# Fitting a Minibinder to the Side Chains and Backbone of SecD

A protein surface that mixes hydrocarbon with exposed backbone poses a double problem: a binder must cover the greasy side chains without leaving polar groups cut off from hydrogen-bond partners. This site on preprotein translocase subunit SecD presented such a mixture to a 94-residue minibinder. Every structure and every effect on binding described here was computed rather than measured.

Target sequence: MQPRDILPDHQNDVQVNGLTVRKGSVGAFLASVRDWQDPASDVATRSTAEADLRALLPGLHALGLFQVLTARDPALQHLIDGAA

Starting binder: SDNFTEEDRKDLEKRIKELEKYLEENKDIYGEMGEKLIEKIKELYEKGELAFVKFILEFMENVITFMSEEDVKIVIKLVIDQIEIDEKVEEEAQ

This is the structural model for those sequences.
Amino acid sequence: MQPRDILPDHQNDVQVNGLTVRKGSVGAFLASVRDWQDPASDVATRSTAEADLRALLPGLHALGLFQVLTARDPALQHLIDGAA
Amino acid sequence: SDNFTEEDRKDLEKRIKELEKYLEENKDIYGEMGEKLIEKIKELYEKGELAFVKFILEFMENVITFMSEEDVKIVIKLVIDQIEIDEKVEEEAQ
Repeated sequence: MQPRDILPDHQNDVQVNGLTVRKGSVGAFLASVRDWQDPASDVATRSTAEADLRALLPGLHALGLFQVLTARDPALQHLIDGAA
Repeated sequence: SDNFTEEDRKDLEKRIKELEKYLEENKDIYGEMGEKLIEKIKELYEKGELAFVKFILEFMENVITFMSEEDVKIVIKLVIDQIEIDEKVEEEAQ
């Protein structure tokens, strides 16, 4: 967990309408959704995935991702809508 | 109002052509997926789904401007998939 929490902050962050968005955020979102939804995920993995989703969502909203995409999973859509 | 004027339509057409040019100039990176995205956007435009076209253009423009080529590849596929899901849902409603 700790080695995976180290992010290359100095070269991959950009500003979108005054909000910081990390390059690679779309891929990270998809990976986090997979972990969050996976019935085999233990509590720690699911909790980490949810925290990661909540951190990513404001920037992805700023990019306009969710004006185009709709989540098929109602629980995921609810989480997305709460971060708007 | 959310009605699209002739000027709004011309703006959308220009932005579609600009996106098409970008994807063609970077065909070695995006391949046939870029061409497919443009085909789908043009189909939506001709069907009168102008608000959705505008959202797609804004989103693609943001990702191209601010994010990586890998992010662009991912979102091209996601947008195509969303359009195709919408088409399938419309088909089943008949």

Binder helix 3 lay against target residues L63 to V68 and reached the strand residues V14 and V16. The following loop met target V21 and L63, while helix 4 contacted target G24, V26, L30 and the stretch from V68 to T70. Each variant made one replacement in the binder, starting from the best design so far.

## The rim at target R72 and the patch around L65

The variant I85E changed a helix 4 isoleucine that only grazed target R72. It outperformed the starting design in silico and was carried forward. The glutamate rested against R72 and formed a salt bridge with it, so the gain probably came from giving that positive charge a negative partner.

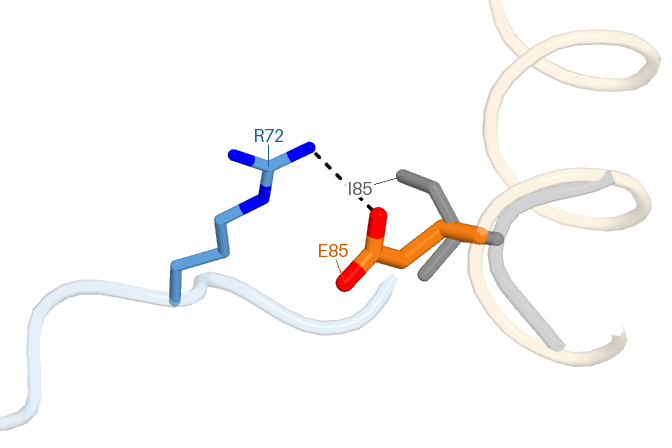
I85E beside target R72, with the old side chain gray, the new one orange and target residues blue, as in all the close-ups. Throughout, dashed lines are the polar contacts of just the one model drawn; the discussion ignores those that don't recur across predictions.

In helix 3, F59L replaced a phenylalanine that covered target L63, G64, L65 and V68. The replacement was computed to be favorable and was kept. Leucine touched the same residues, while binder D71 gained contact with target V26 and binder M67 lost contact with target K23. A smaller side chain may have let the surfaces settle together differently, though the contacts gave no clear explanation.

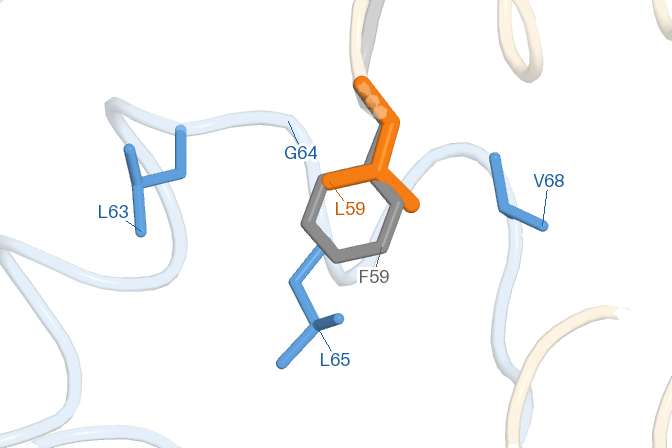
F59L among target L63, G64, L65 and V68.

## Helix 3 and the loop that follows it

F66E put a carboxylate in place of a ring that lay on target V14 and V16. By the score, it was level with the best design so far and was not retained. Glutamate still touched both valines, perhaps through its methylene groups, although binder D71 lost its contact with target V26.

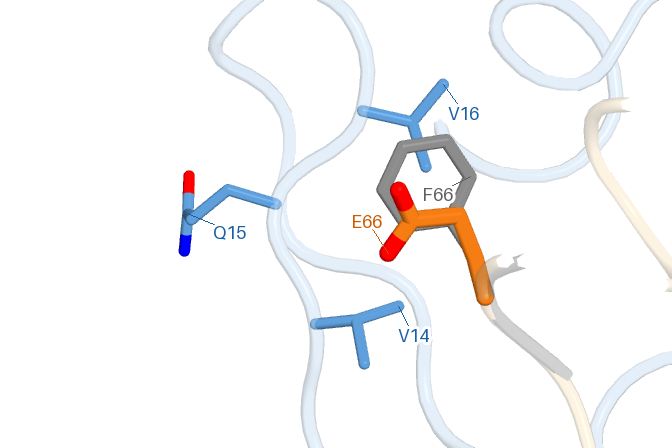
F66E beside target V14, Q15 and V16.

N62Y replaced an asparagine that hydrogen-bonded to the backbone of target L63. This variant was far less likely to bind, by the model, and was dropped. Tyrosine leaned on target V16 and L63 without making the hydrogen bond, and binder L59 lost touch with target G64. The added packing apparently could not make up for the missing polar link.

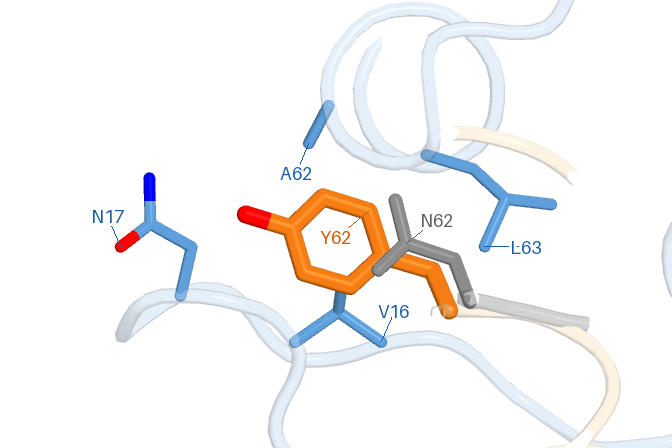
N62Y with target V16, N17, A62 and L63.

L59V shortened the leucine that spanned target L63, G64, L65 and V68. Its computed effect was neutral, so leucine stayed. Valine reached only G64 and L65, but binder I74 gained contact with target L30, and binder V75 with target L65. Closer packing by helix 4 may have offset the loss.

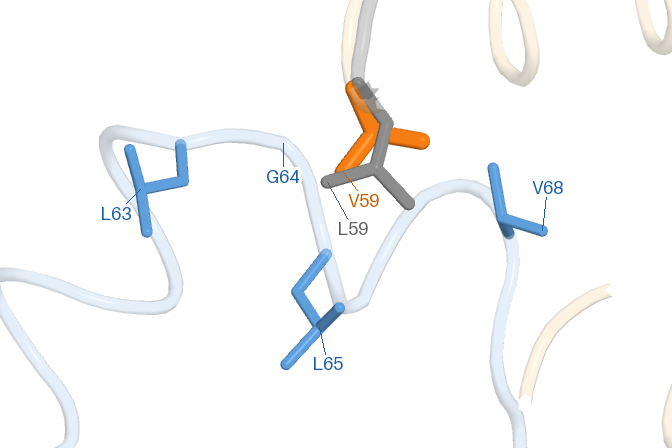
L59V among target L63, G64, L65 and V68.

In the binder's loop, M67Q exchanged a methionine that rested on target V21 and L63. The variant performed about as well in silico as the best design so far and was not adopted. Glutamine hydrogen-bonded to the backbone of target R22, G24 and S25 and to the S25 side chain, and touched target K23 and L63. Binder D71 added bonds to the backbone of target S25 and G27, and binder F66 reached target L63. Polar groups must shed water to pair with each other, a cost that may have canceled the benefit.

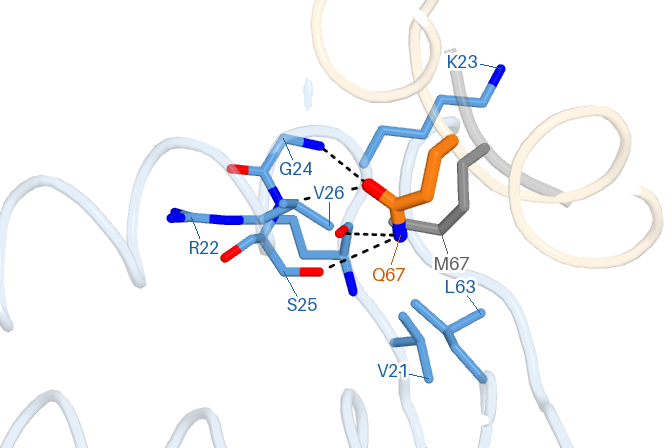
M67Q beside target V21 through V26 and L63.

E58I replaced a helix 3 glutamate that only brushed target L63 and Q67. The model found binding about equally likely, and glutamate remained. Isoleucine merely skimmed L63, which suggested that this position was too peripheral for extra hydrocarbon to help.

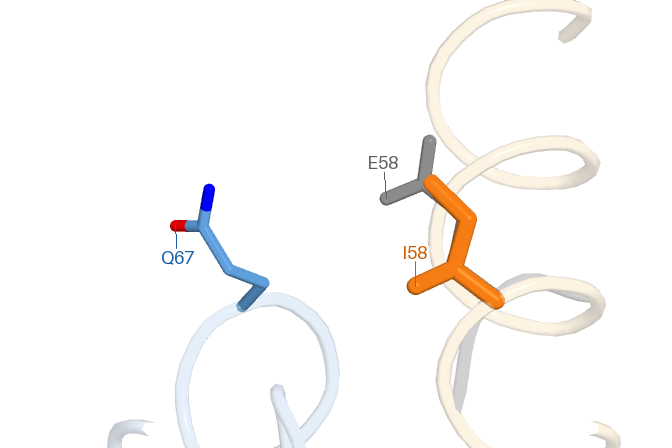
E58I near target Q67.

F66W enlarged the ring that sat on target V14 and V16. It was neither superior nor inferior by the score and was set aside. Tryptophan met the same valines and found no new partner, so its extra surface probably went unused.

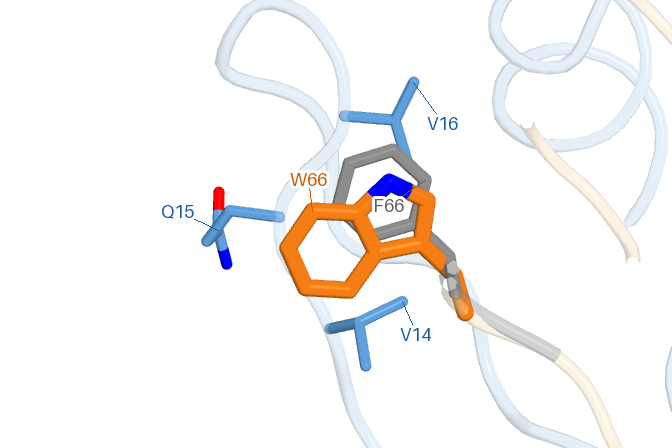
F66W beside target V14, Q15 and V16.

With N62V, a small branched hydrocarbon replaced the amide bonded to the backbone of target L63. The variant underperformed by a wide margin in silico and was discarded. The model could not place the binder reliably, so no new contacts could be read. Valine's side chain cannot form hydrogen bonds, however, making loss of the backbone link a plausible cause.

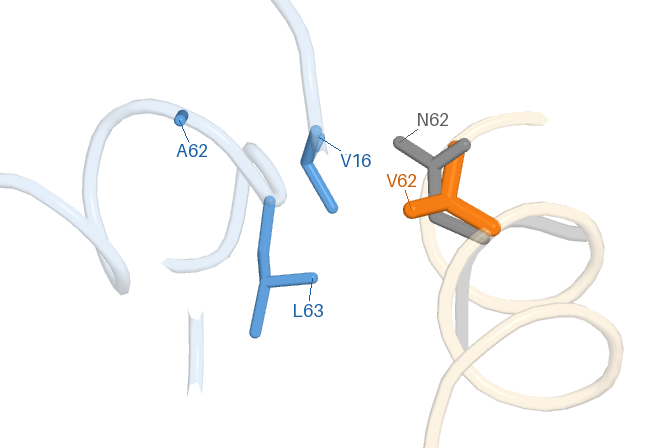
N62V with target V16, A62 and L63.

## Helix 3 opposite target Q67 and V68

F52Q substituted a polar amide for a ring that touched target V68. The replacement was computed to be neutral, and phenylalanine was retained. Glutamine made no lasting contact with the target, implying that the ring's contact had contributed little.

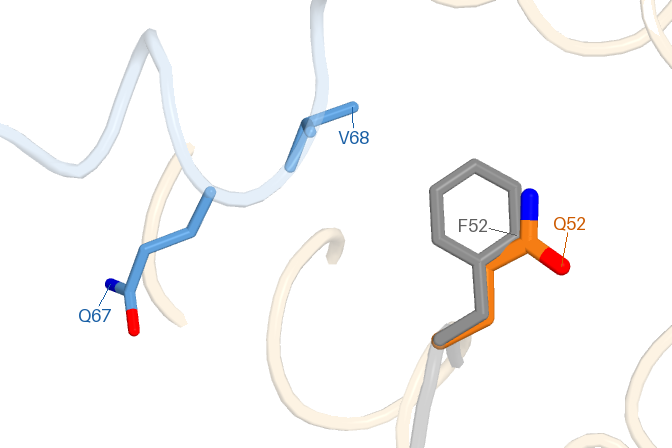
F52Q near target Q67 and V68.

One helical turn along, F55R replaced a phenylalanine that lay against target Q67. It was superior by the score and joined I85E and F59L in the best design so far. Arginine preserved the packing and added a hydrogen bond to the backbone of Q67. Its long stem and hydrogen-donating tip probably suited this polar spot better than a ring that could only pack.

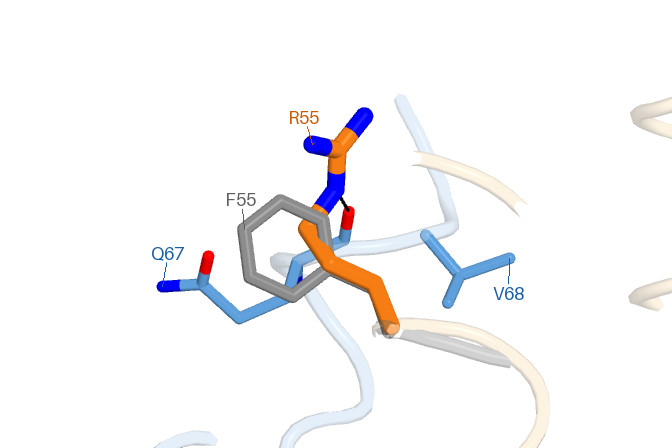
F55R beside target Q67 and V68.

Next door, I56R replaced an isoleucine that rested on target V68. This was computed to be strongly unfavorable and was not kept. Arginine still touched V68, and binder M67 gained contact with target K23. However, binder R55 lost its backbone hydrogen bond, binder F52 left target V68, and binder L78 left target L30. A long, charged side chain on a hydrophobic surface seemed to disturb the seating of both helices.

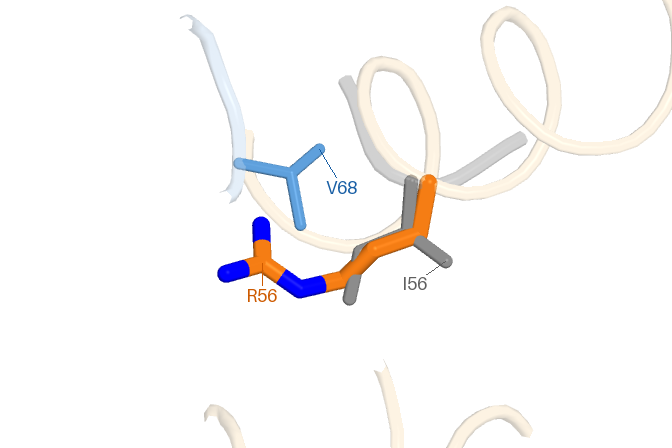
I56R beside target V68.

## Backbone contacts at target G24 and L63

D71Y changed a helix 4 aspartate that nestled against target G24 and V26 and hydrogen-bonded to the backbone of both. The variant was far inferior by the score, so aspartate stayed. Tyrosine touched target L7, K23, G24 and G27 but made neither bond. Binder M67 shifted from target V21 to K23, and binder I74 and L78 lost their respective contacts with target V26 and L30. A small carboxylate suits the free backbone NH groups at the start of a helix, and the bulky ring probably both removed that pairing and displaced its neighbors.

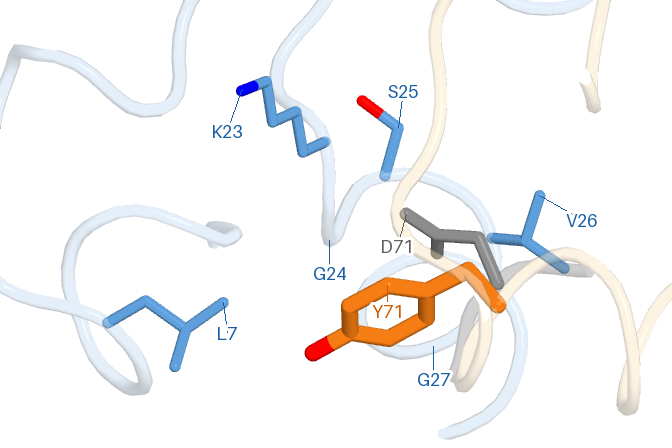
D71Y with target L7 and K23 through G27.

N62K lengthened the binder residue that touched target L63 and bonded to its backbone. By the model, this variant was about as likely to bind as the best design so far, which remained unchanged. Lysine still touched L63 but hydrogen-bonded to the backbone of target A62, while binder L59 picked up contact with target L63. A bond to the adjacent stretch of backbone apparently served about as well as the original.

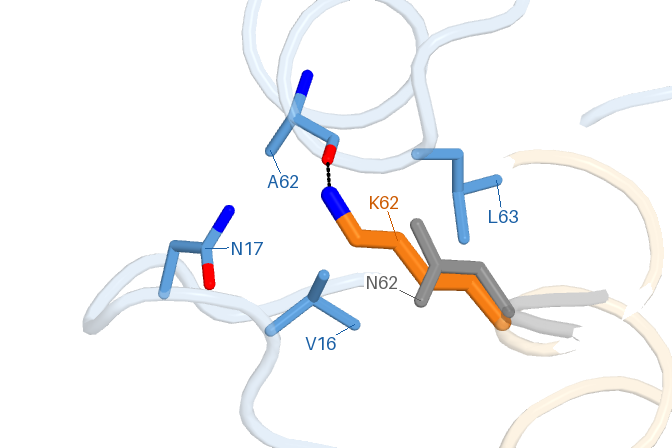
N62K with target V16, N17, A62 and L63.

## Around the target's valines, and out on binder helix 1

F66L trimmed the side chain that covered target V14 and V16. It made no appreciable difference in silico and was not carried forward. Leucine had only glancing contact with target V14, V16, K23 and L63. Together with the glutamate and tryptophan variants, this suggested that little depended on packing at this position.

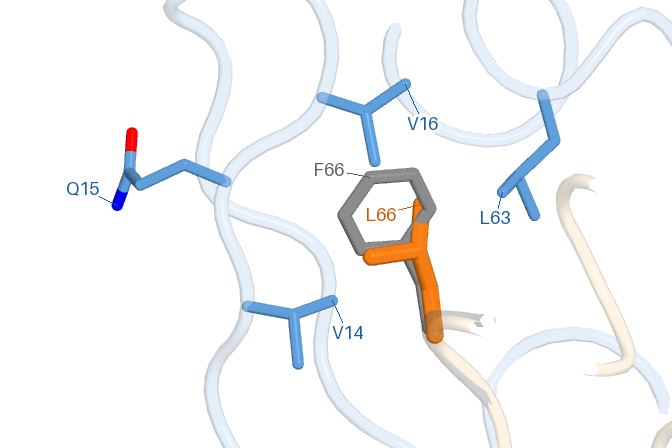
F66L near target V14, Q15, V16 and L63.

V79I added a carbon to a helix 4 valine in contact with target V68. The two designs were comparable by the score, and valine was kept. Isoleucine touched the same residue, so there seemed to be room for the extra bulk but nothing new within reach.

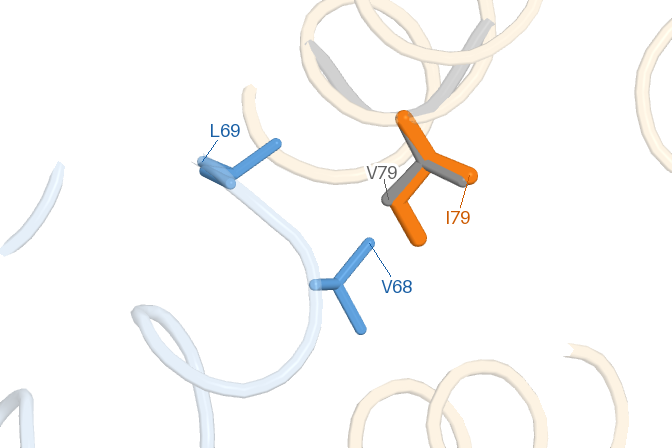
V79I beside target V68 and L69.

On helix 1, D28E lengthened an aspartate that had no consistent contact with the target. The computed outcome was essentially unchanged, and the replacement was left out. Glutamate also stayed off the target, and conserving the charge at such a remote site presumably altered little.

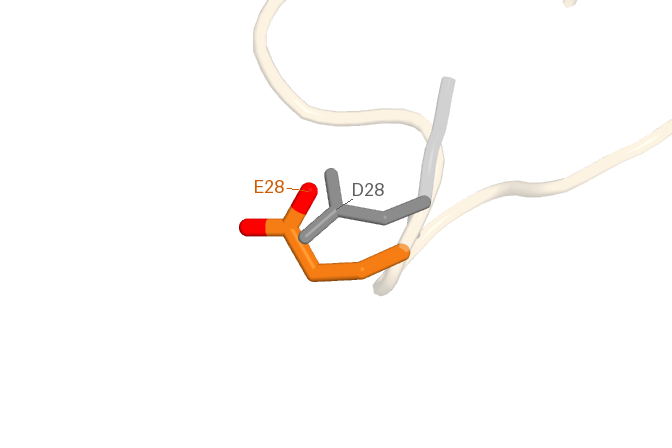
D28E, with no target residue close enough to be drawn.

I56K placed a lysine where isoleucine met target V68. The variant underperformed in silico and was rejected. Lysine maintained that contact, but binder F52 lost its own contact with V68, and binder R55 lost its bond to the backbone of target Q67. Arginine had caused these losses too, supporting the inference that a long, positive side chain fitted poorly here.

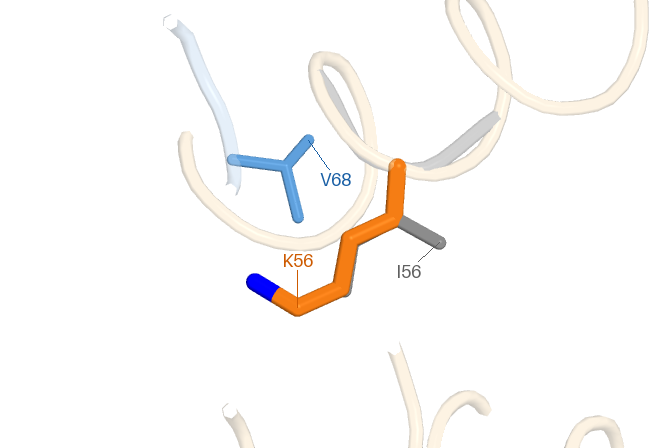
I56K beside target V68.

N62W put an indole ring in place of the amide that touched target L63 and bonded to its backbone. The model rated it less likely to bind, and asparagine stayed. Tryptophan lay on target V16 with no backbone bond. Binder L59 and V63 gained contact with target L63, but L59 lost target G64 and binder F66 lost target V16. Across the variants at this position, a backbone hydrogen bond appeared to matter more than added hydrophobic contact.

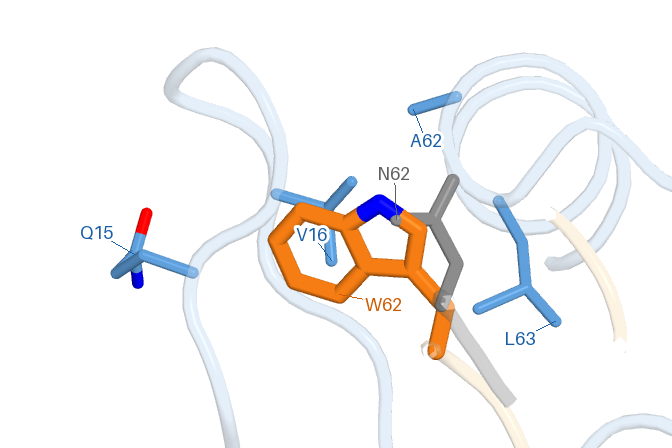
N62W with target Q15, V16, A62 and L63.

## The interface as a whole

The best design overall carried F55R+F59L+I85E. It far outperformed the starting design in silico, and its interface was predicted with confidence.

Final binder: SDNFTEEDRKDLEKRIKELEKYLEENKDIYGEMGEKLIEKIKELYEKGELAFVKRILELMENVITFMSEEDVKIVIKLVIDQIEEDEKVEEEAQ

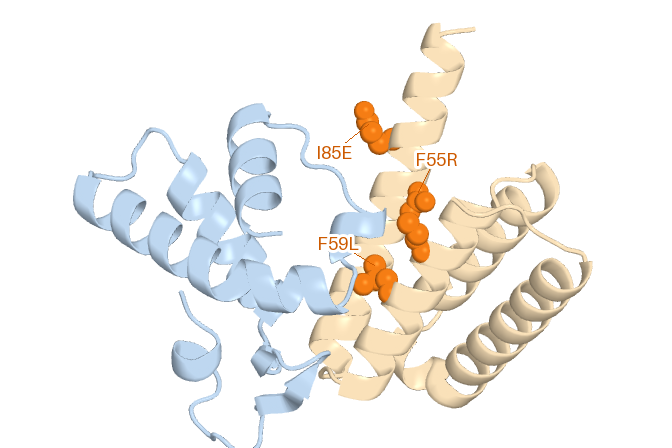
The whole final complex, with the target pale blue, the binder pale orange and the side chains of F55R+F59L+I85E as orange spheres.

The predictions favored a hydrophobic center with well-placed polar anchors. Binder I56 and L59 covered the target patch around L65 and V68, with leucine preferred to phenylalanine at 59 and valine about equal to leucine. Binder I74, V75, L78 and V79 extended the nonpolar face over target V26, L30, V68 and L69, and binder Q82 bonded to the backbone of target T70, although of these only V79 was varied.

Among the binder's anchors, the model favored a donor at 62 able to reach the target backbone, such as asparagine or lysine, and aspartate at 71 facing target G24 and V26. It also preferred arginine at 55 for the backbone of target Q67 and glutamate at 85 opposite target R72. Binder positions 28, 52, 58, 66, 67 and 79 tolerated the replacements tried, without gain. The changes to avoid, by these predictions, were a long, positive side chain at 56 and any trade of the backbone hydrogen bonds at 62 or 71 for hydrocarbon or aromatic bulk.